The target is an SseB protein N-terminal domain-containing protein from Sulfolobaceae.

Target sequence: MDKELLNFLLNNEPQRIYKDDKYLEILNKLSEIDAKLQLLLKSKPNKSICEQILGKTYVIVSASEIDPKLHPSLFILDLDGEKVLVTFKDTIELLKMYFMIYKDQVEIKIPRRLTPLFGFLKKNGLIYLDHEDMTYKFV

Starting nanobody, numbered sequentially along its chain: QVQLQESGGGLVQPGGSLRLSCAASGSISENSLMGWYRQAPGKQREPVAISETDGRPGYAEPVKGRFTISRDNAQNKVYLQMNSLKPEDTAVYYCWLLDQRADTTSWGQGTQVTVSS

Predicted complex (target, then binder):
């Protein structure tokens, strides 16, 4: 269970008995998220990596800690031969759609949850603004 | 888990119109982002339109002024009104949904749009 979501549930007290259905709905959604994460990882327990992705949208880990073949749903980008950036492939596809739609305005239009990933990619030269079509692209 | 089902595709003559619909089978949060992308045979996916949480649209350049995205949160649907269709618009059109609270993305099955005389 994601620690941030758990903290939200614990700090957001239920008000009424009819909210038991709301609690069950939230618990079911947490179970669905956990099952989806386990499917995405399909390997040895990587819950700490998965939890970090949920909290930060991406993580930087040692290349030796992750096998790309065991994680078909993860996007893994080599940084320097020792470290890799890891996020969900779906996150990358969504980011690319924002690049194409908003072009050079994407920095102010990007969803808040994607801002840390966009900033890291830009700061580290992993994406660039192609002046031919004014669209950010991966190197 | 939200499942997405597109409908409304078909064969239409150049200059014609189609309205695509995307129905979500599960509960959609108010903070969900929704949109459309398309893929023609032998080509890469390209985005078409984004509907922000407040309903403001974003459009890819090739469709600006011709396509209109809208959403009905009460019915868990997003629509794409496509006017002044061109042969270049021929593609399979897919909807997508980002649930920002759950940090999950769902992708639809696609509906074929063919613009030909």
């Amino acid at each position: 269970m994601d620690k941030e979501l758990l903290n939200f549930l614990l700090n957001n007290e239920p008000q009424r008995i009819y909210k038991d259905d709301k609690y069950l709905e939230i618990l079911n959604k947490l179970s669905e998220i956990d099952a989806k994460l386990q499917l995405l990882l399909k390997s040895k327990p990587n819950k700490s990596i998965c939890e970090q992705i949920l909290g930060k949208t991406y993580v930087i880990v040692s290349a030796s800690e992750i096998d790309p073949k065991l994680h078909p749903s993860l996007f893994i980008l080599d940084l320097d031969g020792e470290k890799v950036l890891v996020t969900f492939k779906d996150t990358i596809e969504l980011l690319k759609m924002y690049f194409m739609i908003y072009k050079d305005q994407v920095e102010i239009k990007i969803p808040r949850r994607l801002t840390p990933l966009f900033g890291f990619l830009k700061k580290n030269g992993l994406i660039y603004l192609d002046h031919e079509d004014m669209t950010y692209k991966f190197v | 888990q939200v499942q997405l089902q597109e409908s409304g595709g078909g064969l239409v003559q150049p200059g014609g119109s189609l309205r695509l619909s995307c129905a979500a089978s599960g509960s959609i949060s108010e903070n969900s982002l929704m949109g459309w992308y398309r893929q023609a045979p032998g080509k890469q996916r390209e985005p078409v339109a984004i509907s922000e949480t407040d309903g403001r649209p974003g459009y890819a350049e090739p469709v600006k002024g011709r396509f209109t995205i809208s959403r009905d949160n009460a019915q868990n649907k997003v629509y794409l009104q496509m006017n002044s269709l061109k042969p270049e618009d021929t593609a399979v059109y897919y909807c997508w949904l980002l649930d920002q609270r759950a940090d999950t993305t769902s992708w639809g099955q696609g509906t074929q749009v063919t613009v030909s005389s």

All structures, and all judgments of whether a mutation strengthens, weakens or maintains binding, are computed rather than measured.

The first step is E52W, in the nanobody's CDR2, where the glutamate hydrogen-bonds to target Y102. The modelled interaction gets much weaker, and no reliable binding geometry emerges. Tryptophan cannot accept a hydrogen bond as a carboxylate does, and its bulk may also be hard to accommodate.

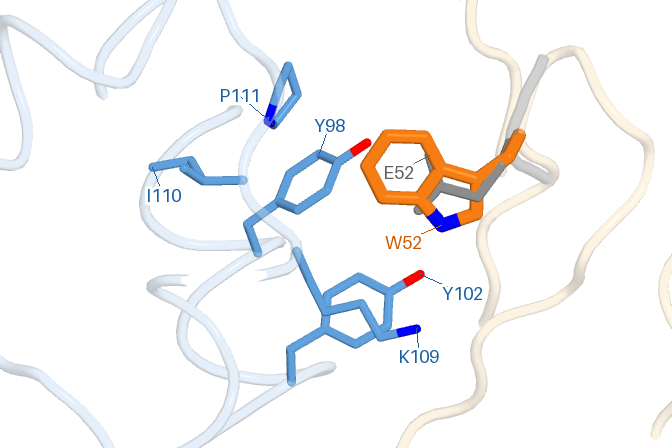
E52W overlaid on the earlier pose near target Y98, Y102 and K109, with the old side chain gray, the new one orange and target residues blue. These views use one predicted model apiece and draw its polar contacts as dashes; the text counts only contacts that most of the models share.

L33V shortens a CDR1 side chain that rests against target P111. This is expected to help, and the variant becomes the current lead. The valine only grazes target Y98, but binder E52 gains a hydrogen bond to that tyrosine, while binder D103 stops packing against target R113. The benefit may therefore be indirect, arising from a better-placed glutamate.

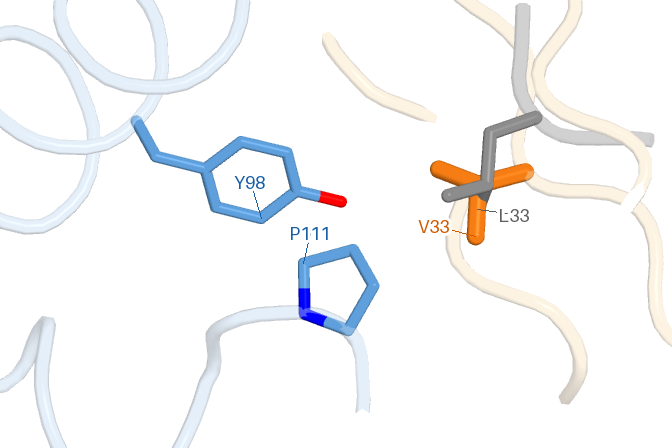
L33V beside target Y98 and P111.

R56N/Y59W alters two CDR2 residues: an arginine close to the similarly charged target K109, and a tyrosine that brushes target I101. The pair is predicted to hurt badly and leaves the binder's placement uncertain. Any relief of charge repulsion is apparently outweighed, though neither mutation can be blamed individually.

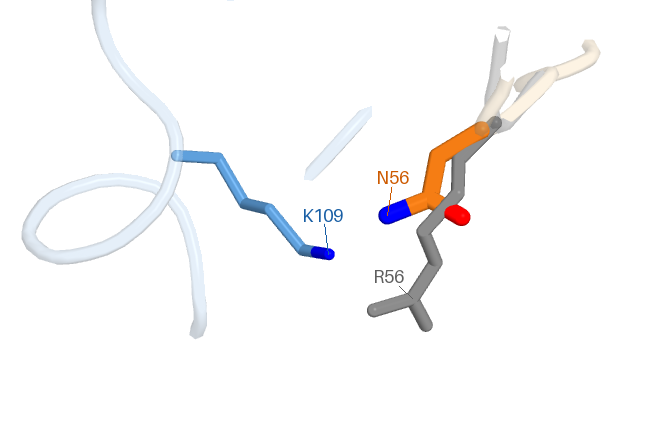
R56N superimposed on the earlier pose, next to target K109.

The next step is I50M/G58T. Binder I50 lies against target Y98 and I101, and G58 sits at the edge of target I101 and Y102. The modelled interaction weakens sharply, with no dependable pose. A longer side chain at 50, a branched one replacing glycine, or both may crowd this surface.

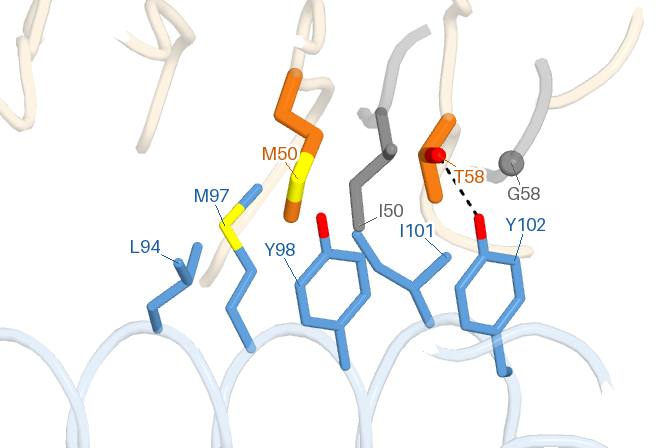
I50M/G58T with target M97, Y98, I101 and Y102.

In CDR3, W96Y exchanges the aromatic residue that covers target L94 and M97. A large loss of binding is expected, and the new contacts cannot be assigned with confidence. A smaller ring bearing a hydroxyl probably covers these nonpolar side chains less well than the broad indole.

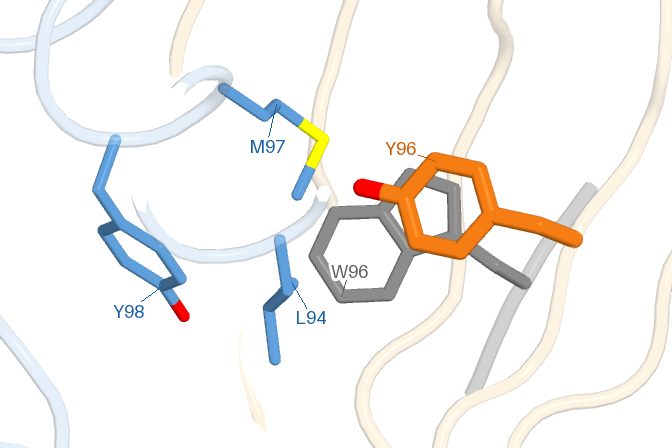
W96Y facing target L94, M97 and Y98.

E52Y/W96M replaces both the glutamate bonded to target Y98 and Y102 and the tryptophan over target L94 and M97. This is expected to hurt greatly, and the model finds no convincing arrangement. Methionine keeps the nonpolar character and tyrosine can hydrogen-bond, so the particular shape or charge of at least one original residue seems to matter.

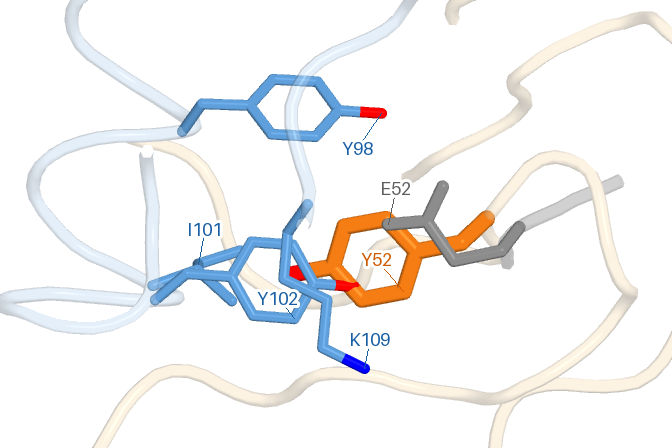
E52Y placed on the earlier pose among target Y98, I101, Y102 and K109.

L98G removes a CDR3 side chain that leans on target L94. Predicted binding is essentially unchanged, and the current lead still carries only L33V. The glycine scarcely reaches L94, and the binder shifts. Its I50 meets target M97, its Q100 hydrogen-bonds to target Y98, and its T105 backbone takes over from W107 in bonding to target D90. Binder R56 also moves away from target K109. These adjustments plausibly offset the lost packing.

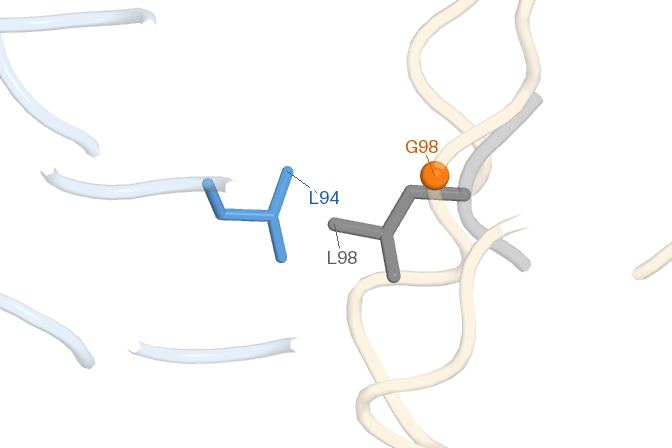
L98G near target L94, with the old binder overlaid on the new pose.

G58R puts a long, positive side chain where the binder's glycine skims target I101 and Y102. The modelled interaction becomes far weaker and has no well-defined geometry. Repulsion from target K109 could contribute, but lack of room would also fit the earlier variant with threonine here.

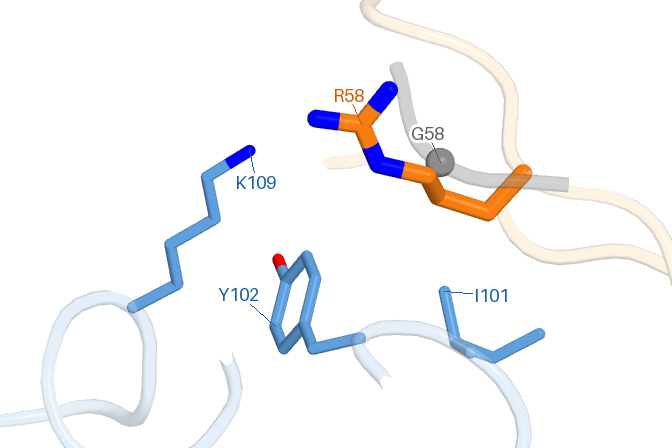
G58R with target I101, Y102 and K109.

Q100E adds a negative charge to a CDR3 residue in marginal contact with target P111, R112 and R113. It is expected to make little difference and is not kept. The glutamate settles against P111 without forming a salt bridge to either arginine, which may be why the complementary charge brings no gain.

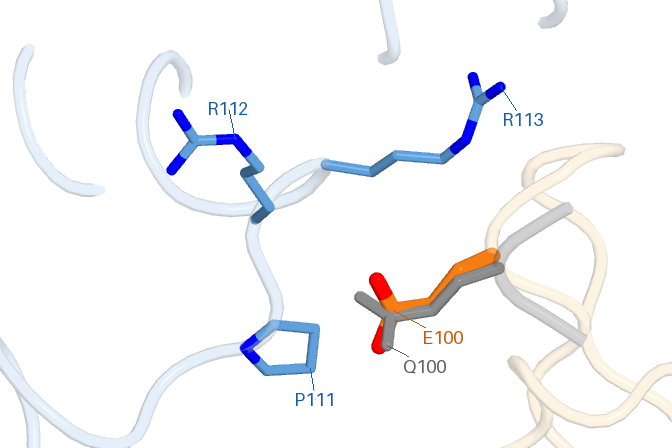
Q100E alongside target P111, R112 and R113.

Q100R gives the opposite charge to the same glutamine at the fringe of target P111, R112 and R113. Predicted binding falls steeply, and no trustworthy pose remains. Since glutamate is tolerated, repulsion from the target's arginines is a likely cause, perhaps compounded by the extra length.

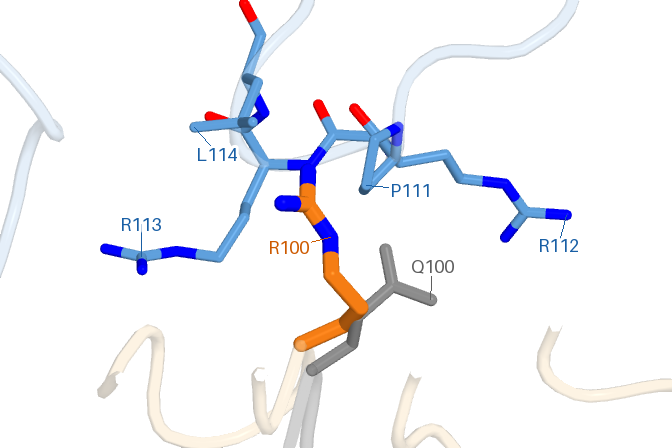
Q100R overlaid on the earlier pose near target P111, R112, R113 and L114.

G58F/Y59L changes two binder neighbors that lightly touch target I101, with the glycine also approaching target Y102. Together they are expected to hurt severely, and the complex is poorly defined. Their effects cannot be separated, but every variant with a side chain at 58 has fared badly, consistent with a tight space.

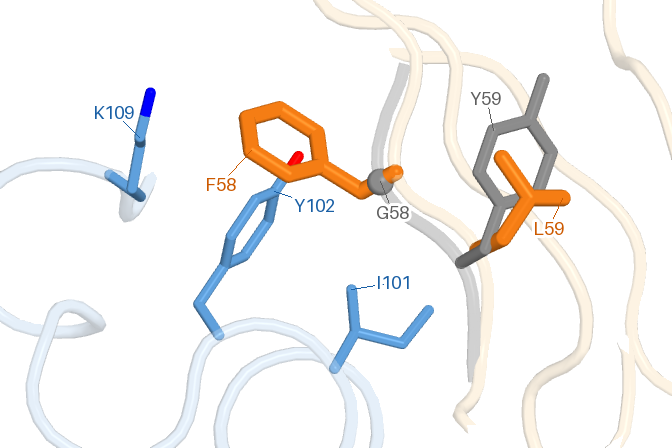
G58F/Y59L set on the earlier pose beside target I101, Y102 and K109.

I50D introduces a carboxylate where the binder's isoleucine nestles against target Y98 and I101. The computed interaction is much weaker, without a credible binding mode. Aspartate probably sacrifices nonpolar contact and pays a penalty for shedding water at this hydrophobic patch.

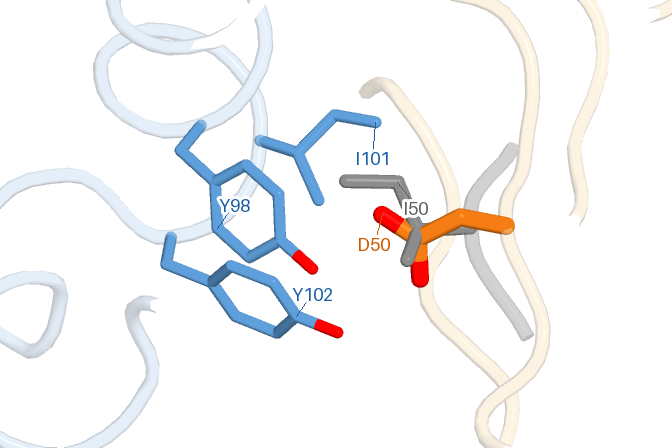
I50D superimposed on the earlier pose with target Y98, I101 and Y102.

V33F/L98F places aromatic rings at two binder sites, where valine grazes target Y98 and leucine contacts target L94. The modelled interaction gets much stronger, making this the current lead. Binder F33 spans target L94, Y98 and P111, while F98 lies across target D90, T91 and L94. The rings probably cover the helical surface more fully, although their separate contributions are unknown.

The binder also repositions. Its I50 trades target I101 for M97, its D103 reaches target F88, and its R56 leaves the vicinity of target K109. The hydrogen bond to target D90 passes from binder W107 to the T105 backbone.

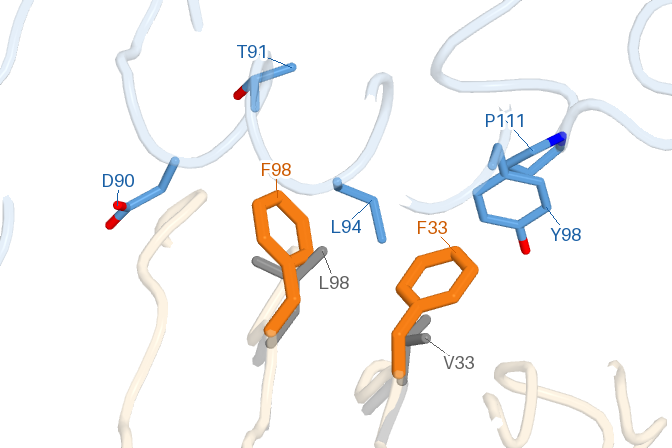
V33F/L98F with target D90, T91, L94, Y98 and P111, the old binder overlaid on the new pose.

On this background, E52V/W96I substitutes branched aliphatic residues for the glutamate bonded to target Y98 and Y102 and the tryptophan against target L94 and M97. The step is expected to hurt greatly, and the binder can no longer be placed reliably. Valine's side chain cannot make those hydrogen bonds and isoleucine offers less surface, so either loss could be responsible.

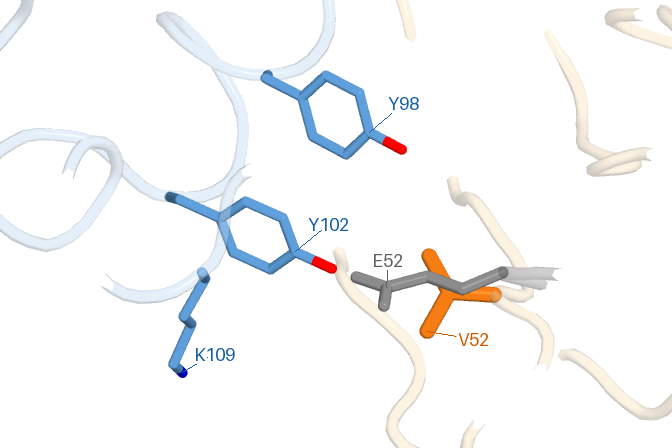
E52V near target Y98, Y102 and K109.

R56K/T105S makes two conservative exchanges. Binder R56 now has no persistent partner on the target, while T105 touches target D90 and hydrogen-bonds to it through the backbone. The modelled interaction gets stronger, and both mutations join the current lead. S105 keeps the same contacts and K56 still has no steady ones, so the contacts do not explain the gain.

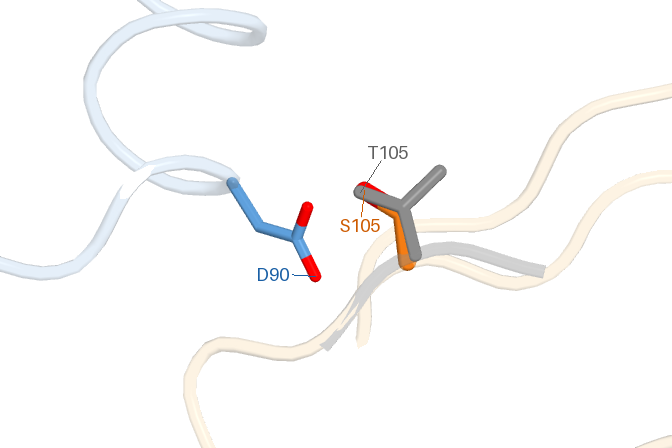
T105S beside target D90.

I50V/F98I trims two binder side chains: the isoleucine against target M97 and Y98, and the phenylalanine over target D90, T91 and L94. Predicted binding is far weaker, so the current lead stands. In a shifted pose, V50 keeps its partners and adds target I101, but I98 retains only L94. Binder E52 loses its hydrogen bonds to both target tyrosines, binder N31 meets target R113, and binder K64 approaches the like charge of target K109. Glycine at 98 was tolerated in an earlier design, so the damage may reflect this rearrangement more than side-chain size alone.

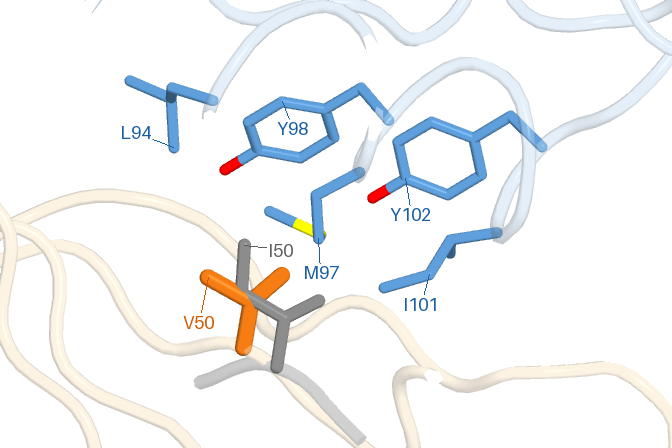
I50V among target L94, M97, Y98, I101 and Y102.

The best design overall carries L33F/R56K/L98F/T105S. It is predicted to bind much better than the starting nanobody, through a confidently modelled interface.

Final sequence: QVQLQESGGGLVQPGGSLRLSCAASGSISENSFMGWYRQAPGKQREPVAISETDGKPGYAEPVKGRFTISRDNAQNKVYLQMNSLKPEDTAVYYCWLFDQRADTSSWGQGTQVTVSS

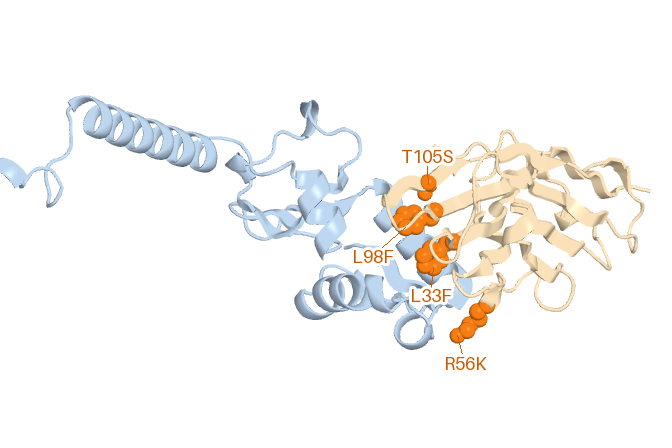
The final complex, with the target pale blue, the binder pale orange and the side chains of L33F/R56K/L98F/T105S as orange spheres.

The predictions favor a binder that spreads nonpolar surface over the target's helical L94, M97, Y98 and I101. Phenylalanines at binder positions 33 and 98, introduced together, extend that cover to target P111 and T91. They work alongside a broad tryptophan at 96, a hydrophobic isoleucine at 50, and framework Y37 and P47.

Around this core, the favored polar contacts are hydrogen bonds from binder E52 to target Y98 and Y102, a salt bridge from binder D103 to target R113, and a backbone hydrogen bond from binder position 105 to target D90. Serine at 105 is preferred in combination with lysine at 56. On the binder, the models argue against replacing E52 or W96, adding a side chain at G58, placing a carboxylate at 50, or presenting a positive charge at 100 to the target's arginines.